# Side-chain changes in a minibinder for proteasome assembly chaperone 3

The target is proteasome assembly chaperone 3 from Aphidomorpha, possibly a single domain of it.

Target sequence: MKFKTVAALLDGVHTDFVASVFEDTTFIAVTQNSKLGTLYLVKPESCTLEEQGYDIKVLFGREDDNQTSSIVSLMRALNVNSKTIISLMIENTNFRTLRAVQQVLSTLI

Starting binder sequence: MTLKEFVKKAIKEGDTIIPEEVLKKFKGHTLLELLEAFAEELDKLKDKIIKEDGSLKIEDGNLIITYTFIFKDDPDKPKTVTIILPPN

Backbone model:
């Protein structure tokens, strides 16, 4: 199957990373304690000369502004230019943790 | 039966496990298309759902995704759909 997975410790917490890259869409899940939180659909906005923007919608679950901000930052850092379904369910979303998530995910996509 | 019709039925009935052979019936469809179909159908029902919970587990190389949801008109009967994707 075409899923790539890895496990790592983030601030001592076991974290599972799942990524799958399909022709027109990417699936990303980062989970602690086997939780699949809110699924967001993230679409790159139209081309501009400005910084890459993203349209983000809730597919399933409850929207959280801190999560959406983290997800946009992560998507921008990963330079993903395709439609993405993402769940980011980690307990601590500080700068260090998000950088670690970005580094791990970059090896999977 | 289409992928969308299958997903509608799975949500309606609950207690559904979607194994690899079911995914083979929908030749050319991926996990992402399955997840998108579930998300689309659940969005149509969002005003009727009082609680939803998702889990993702990797066990023996299998990717196991479980959705649990509770409807307003039947709050004592949680509905679950489990998708099991084996390794290559």
């Amino acid at each position: 199957m075409k899923f790539k997975t890895v496990a790592a410790l983030l601030d001592g917490v076991h974290t599972d990373f799942v990524a799958s890259v399909f022709e027109d869409t990417t699936f990303i899940a980062v989970t602690q304690n086997s939780k699949l939180g809110t699924l967001y659909l993230v679409k790159p906005e139209s081309c501009t000369l400005e910084e890459q923007g993203y349209d983000i919608k809730v597919l399933f679950g409850r929207e959280d502004d801190n999560q959406t901000s983290s997800i946009v930052s992560l998507m921008r850092a990963l330079n993903v230019n395709s439609k993405t379904i993402i769940s980011l369910m980690i307990e601590n979303t500080n700068f260090r943790t998000l950088r670690a998530v970005q580094q791990v995910l970059s090896t999977l996509i | 039966m289409t992928l969308k019709e299958f997903v509608k039925k799975a949500i309606k009935e609950g207690d559904t496990i979607i194994p690899e052979e079911v995914l083979k019936k929908f030749k050319g469809h991926t996990l992402l298309e399955l997840l998108e179909a579930f998300a689309e159908e659940l969005d149509k029902l969002k005003d009727k759902i009082i609680k939803e919970d998702g889990s993702l587990k990797i066990e023996d190389g299998n990717l196991i995704i479980t959705y649990t949801f509770i409807f307003k008109d039947d709050p004592d009967k949680p509905k679950t759909v489990t998708i099991i994707l084996p390794p290559n």

All structures and outcomes here are computed, so each comparison reflects a prediction and not a measured affinity.

## 1. Position 67

The first design puts tryptophan in place of Tyr67, on the binder's third strand, and computed binding stays about level. Either ring rests against target Phe60, so the larger one seems to add little. Elsewhere, binder Leu85 reaches target Met1 while binder Leu31 leaves target Phe3. The starting sequence remains the working design.

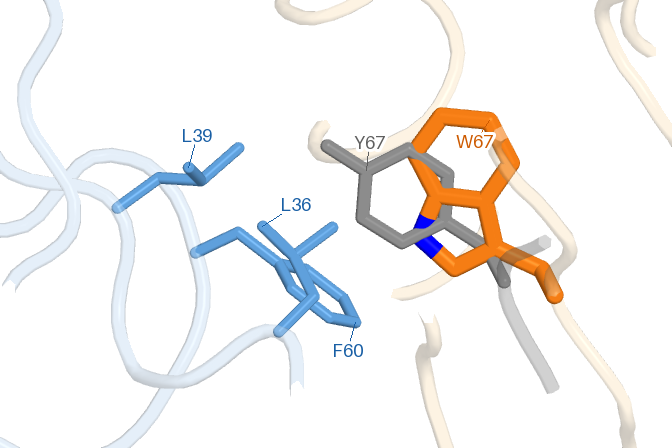
Tryptophan (orange) in place of Tyr67 (gray), with target Leu36, Leu39 and Phe60 (blue). Each close-up shows one of several predicted models, with close polar atoms joined by dashes; a bond that most other predictions lack is treated as absent in the text.

## 2. Positions 31 and 58

With phenylalanine in place of Leu31 on helix 3 and histidine in place of Ile58 on strand 2, the modelled interface is about as good as before. Phe31 keeps the contact with target Phe3 and adds target Phe22. His58 only grazes target Thr5, whereas isoleucine lay against target Thr5 and Asp16. Gain and loss may cancel, and neither change is kept.

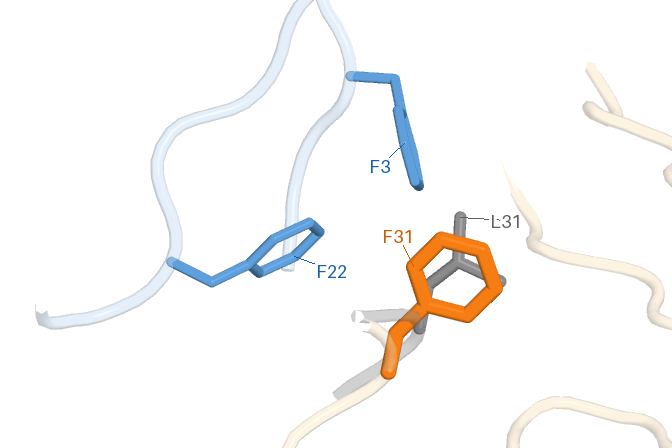
Phenylalanine in place of Leu31, with target Phe3 and Phe22.

## 3. Position 88

Isoleucine in place of Asn88, the binder's last residue, makes little difference to computed binding. Asparagine brushes target Met1 and Lys2, while the nonpolar isoleucine settles against that methionine. Other contacts come and go, including the loss of one between binder Glu52 and target Phe60. Asn88 stays.

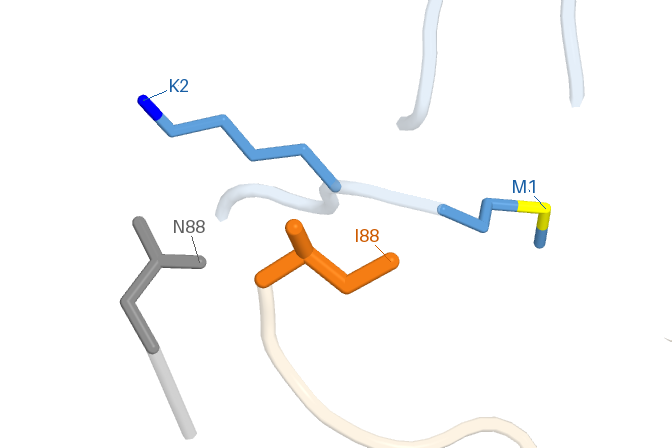
Isoleucine in place of Asn88, with target Met1 and Lys2.

## 4. Position 55

Leucine in place of Ser55, on strand 2, leaves computed binding essentially unchanged. Serine skims target Ser34 and Leu36, and leucine adds only a faint touch on target Lys35. A larger hydrophobic group apparently finds little to cover here, and it is not retained.

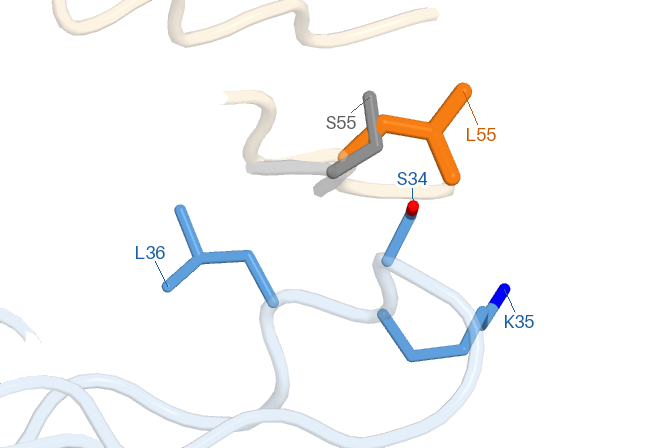
Leucine in place of Ser55, with target Ser34, Lys35 and Leu36.

## 5. Position 42

With glutamine in place of Leu42, on helix 3, the modelled interface improves. Both side chains lie against target Phe60, but contacts shift along the helix. Binder Leu32 trades target Thr25 for Leu41, binder Leu35 gains target Leu39 and Ile85, and binder Leu31 loses target Phe3. Glutamine, flexible and polar at its tip, may let the helix sit better on the target's hydrophobic strands. This becomes the working design.

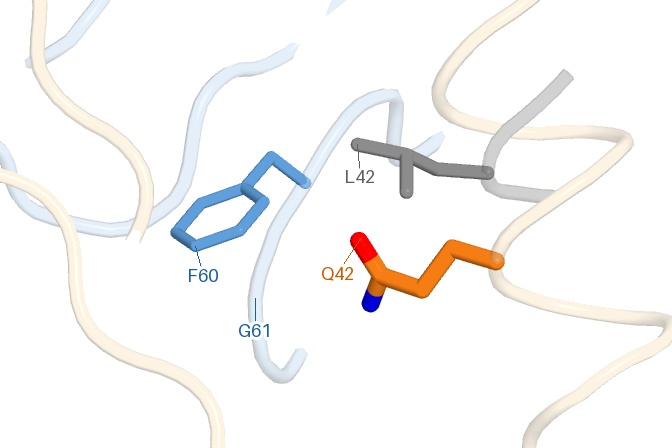
Glutamine in place of Leu42, with target Phe60 and Gly61.

## 6. Position 36

Next comes asparagine in place of Glu36, also on helix 3, and computed binding goes down. Glutamate forms a salt bridge with target Lys83 in the starting model, but now only skirts target Leu41, Lys57 and Leu59. Asparagine retains just the last of these, and binder Leu32 and Glu52 lose their packing against target Leu41 and Phe60, respectively. Glutamate's length or charge may help position the helix, and it stays.

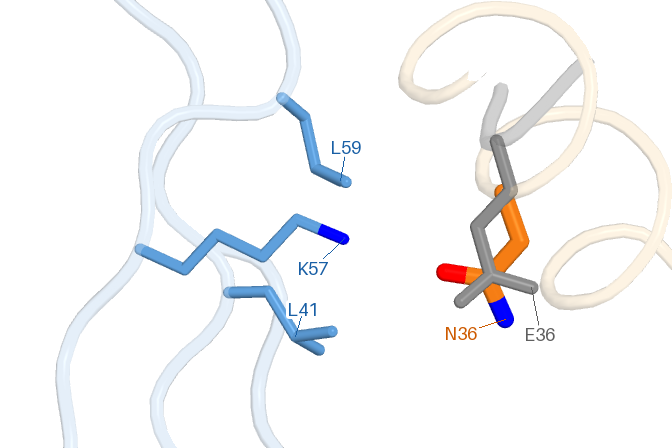
Asparagine in place of Glu36, with target Leu41, Lys57 and Leu59.

## 7. Positions 52 and 63

This design combines aspartate in place of Glu52 on strand 2 with phenylalanine in place of Leu63 on strand 3. The modelled interface deteriorates sharply, and the binder can no longer be placed reliably. In the working design, Glu52 lies against target Phe60 and forms a salt bridge with target Arg62, while Leu63 nestles among target Phe3, Val18 and Phe27. Aspartate could be too short or phenylalanine too bulky, but their effects cannot be separated. Both are dropped.

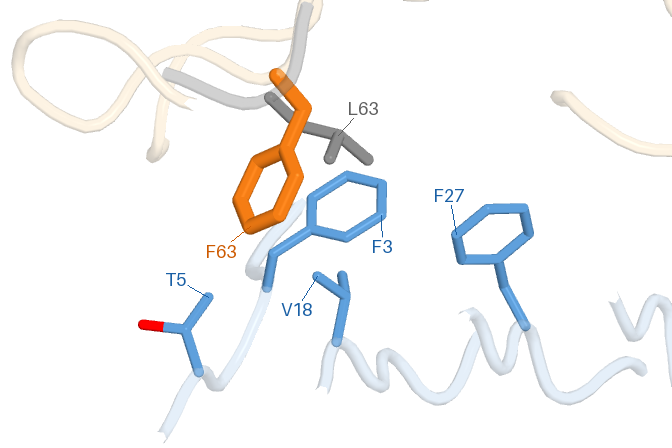
Phenylalanine in place of Leu63, with target Phe3, Thr5, Val18 and Phe27.

## 8. Positions 87 and 88

In the binder's tail, glutamate in place of Pro87 and isoleucine in place of Asn88 leave computed binding roughly where it was. Proline has only glancing contacts, whereas Glu87 leans on target Phe3 and hydrogen-bonds to target Thr5. Position 88, however, loses the backbone hydrogen bond it makes with target Met1 in the working design. The trade appears even, and the original tail stays.

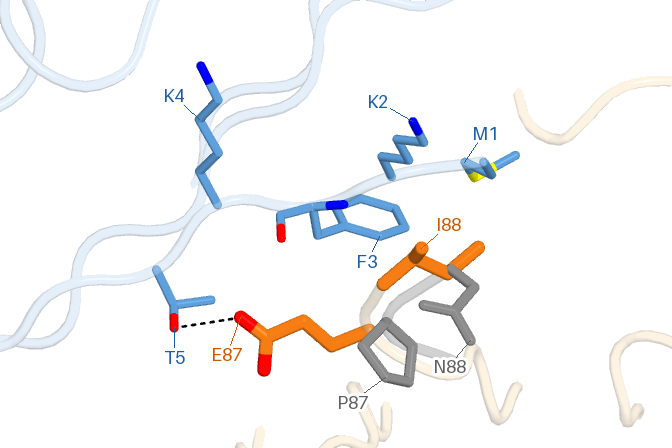
Glutamate in place of Pro87 and isoleucine in place of Asn88, with target Met1 through Thr5.

## 9. Position 67

With leucine in place of Tyr67, computed binding goes up by a large margin. Leucine still meets target Phe60. Binder Gln42 now hydrogen-bonds to the backbone of target Leu59 and binder Ile65 reaches target Phe27, although the tail's bond to target Met1 disappears. Since tryptophan made no difference earlier, a reasonable inference is that a smaller aliphatic group lets its neighbours approach more closely than either ring does. Leu67 joins Gln42 in the working design.

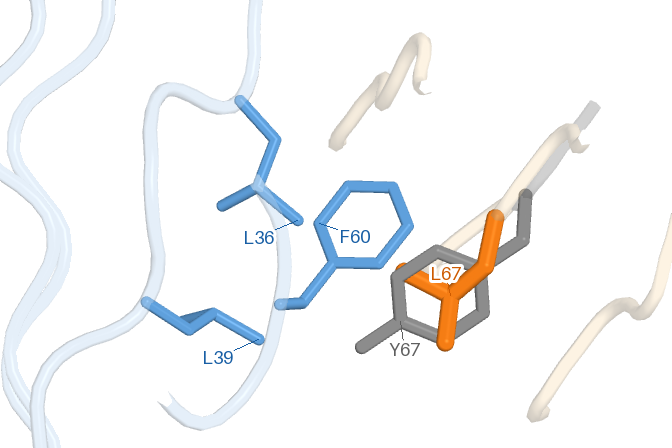
Leucine in place of Tyr67, with target Leu36, Leu39 and Phe60.

## 10. Position 36

Tryptophan in place of Glu36 sends computed binding down steeply. Glutamate's light contacts vanish, and the ring finds no lasting partner. Along the helix, binder Leu32 loses target Leu41, and binder Leu35 and Gln42 lose their packing and hydrogen bond with target Leu59. Both replacements at this position remove a negative charge, which may matter near the target's lysines. Glu36 is retained.

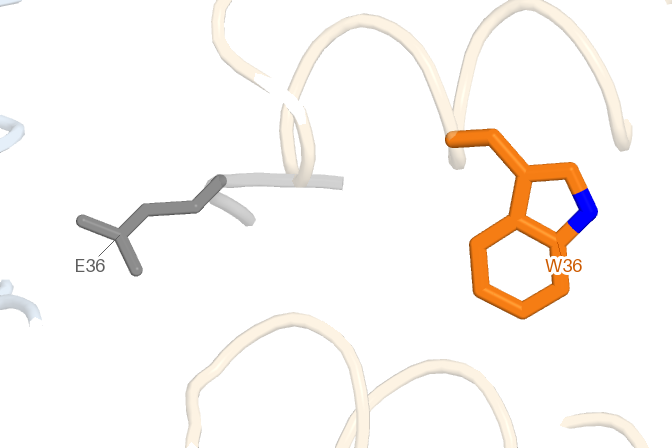
Tryptophan in place of Glu36, with the old binder laid onto the new pose and no target residue near enough to draw.

## 11. Position 54

With leucine in place of Gly54, on strand 2, the modelled interface deteriorates badly. Glycine makes a backbone-to-backbone hydrogen bond with target Leu36. Leucine presses against target Leu36, Leu39 and Phe60, and binder Gln42 loses its bond to target Leu59. The added contacts probably reflect crowding where the two backbones need to run close together. Gly54 stays.

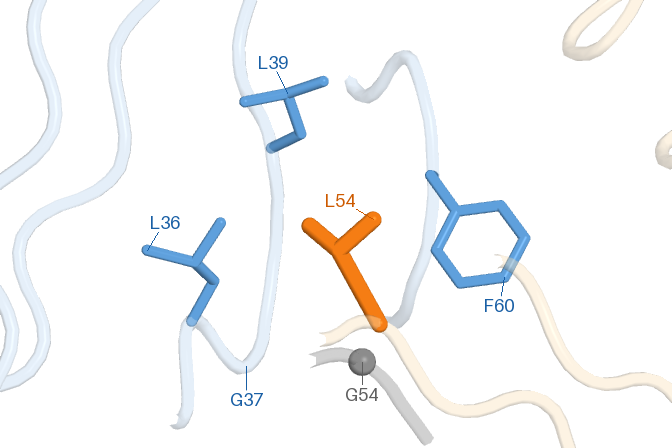
Leucine in place of Gly54, with target Leu36, Gly37, Leu39 and Phe60.

## 12. Positions 51 and 87

Glutamate in place of Lys51 on strand 2, together with tryptophan in place of Pro87, hardly moves computed binding. Position 51 scarcely reaches target Arg62 with either charge. Trp87 turns proline's light touch on target Phe3 into packing, while binder Ile65 loses target Phe27. Neither change is carried forward.

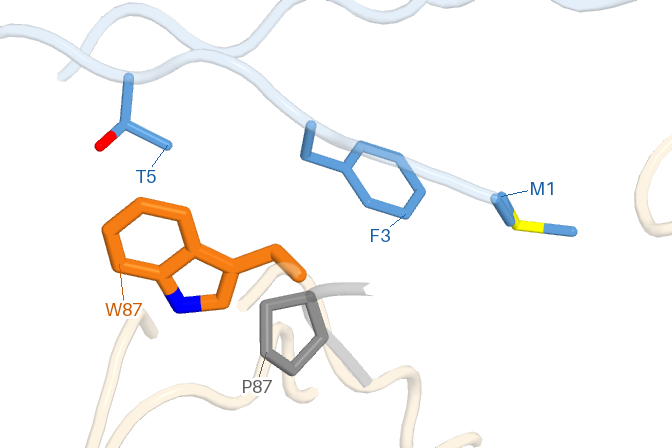
Tryptophan in place of Pro87, with target Met1, Phe3 and Thr5.

## 13. Position 53

With asparagine in place of Asp53, on strand 2, the modelled interface holds steady. Aspartate grazes target Lys35 and Phe60, and asparagine only the latter. The two are similar in shape, so the charge seems to contribute little. The working design keeps Asp53.

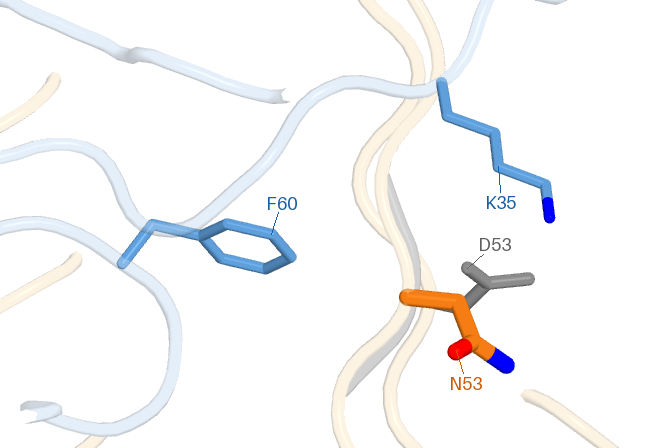
Asparagine in place of Asp53, with target Lys35 and Phe60.

## 14. Positions 38 and 53

This design has isoleucine in place of Phe38 on helix 3 and serine in place of Asp53. Computed binding goes up. Phe38 has no consistent target contact, while Ile38 just reaches target Leu59. Ser53 keeps a faint touch on target Phe60 but not Lys35. Binder Gln42 also moves its hydrogen bond from the backbone of target Leu59 to that of Gly61. These small shifts do not clearly explain the gain, and neither change can be credited alone. Both enter the working design.

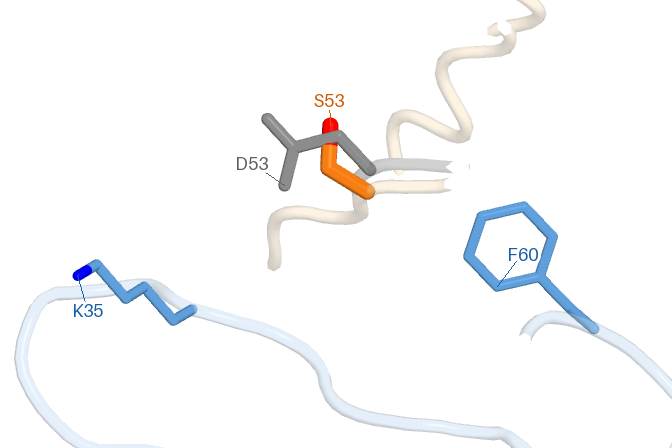
Serine in place of Asp53, with target Lys35 and Phe60.

## 15. Position 49

With glutamate in place of Ile49, in the loop before strand 2, computed binding goes down. The backbone of Ile49 hydrogen-bonds to target Arg62. Glu49 makes no stable contact, and that bond passes to binder Ile50, while binder Leu56 loses target Phe27. No salt bridge forms despite the nearby arginine, and isoleucine may be helping to shape the loop. Ile49 stays.

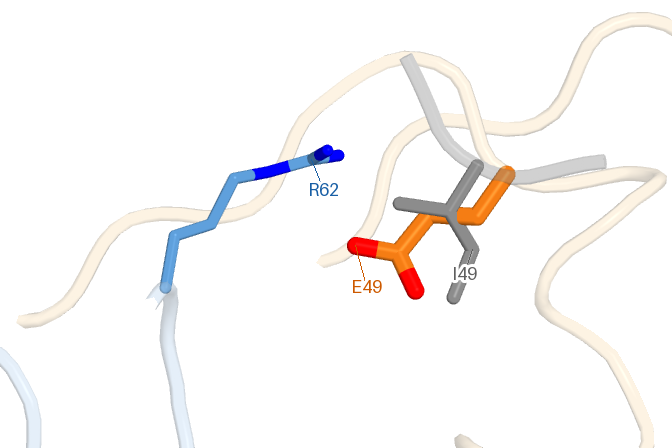
Glutamate in place of Ile49, with target Arg62.

## 16. Positions 39 and 69

With glycine in place of Ala39 on helix 3 and methionine in place of Phe69 on strand 3, the modelled interface deteriorates. Alanine's methyl group sits on target Leu59, which glycine hardly reaches. Methionine keeps phenylalanine's contact with target Phe60. The missing methyl, a looser helix or the lost ring could each be responsible. Neither change is kept.

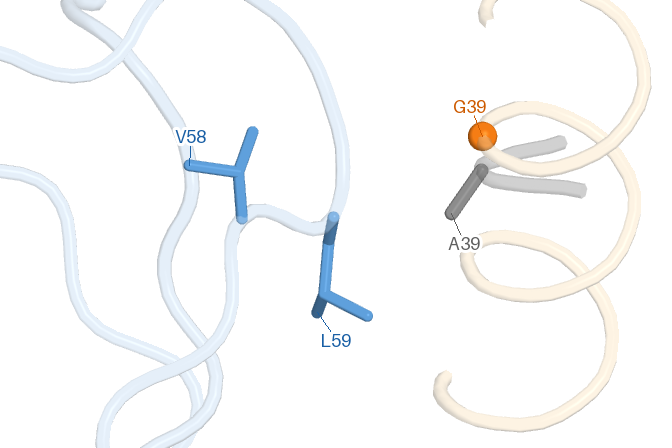
Glycine in place of Ala39, with target Val58 and Leu59.

## What the predictions favor

Design 14 is the best overall, with computed binding far above that of the start. It carries Ile38, Gln42, Ser53 and Leu67.

Final binder sequence: MTLKEFVKKAIKEGDTIIPEEVLKKFKGHTLLELLEAIAEEQDKLKDKIIKESGSLKIEDGNLIITLTFIFKDDPDKPKTVTIILPPN

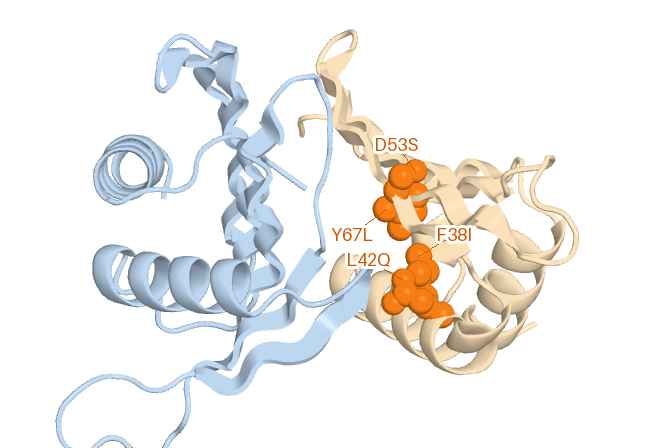
The final complex, with the target pale blue, the binder pale orange and side chains that differ from the start as orange spheres.

The predictions favor aliphatic side chains over the target's hydrophobic strands. Binder Leu32, Leu35 and Ala39 together cover target Leu39, Leu41, Leu59 and Ile85, while binder Leu56, Leu63 and Ile65 gather around target Phe27. Beside target Phe60, the models prefer leucine to tyrosine at binder position 67, and at 42 a glutamine that can both pack and hydrogen-bond. Binder Phe69 completes this patch. Ile38 and Ser53 are supported only as a pair.

The favored polar contacts join the backbones of binder Gly54 and Leu56 to target Leu36 and Ser34, and hold target Arg62 with binder Glu52 and the backbone of Ile49.

The predictions argue against bulk at binder position 54, asparagine or tryptophan at 36, and glutamate at 49. They also disfavor Asp52 combined with Phe63, and Gly39 combined with Met69. The larger side chains tried at position 55 and in the tail bring no computed benefit.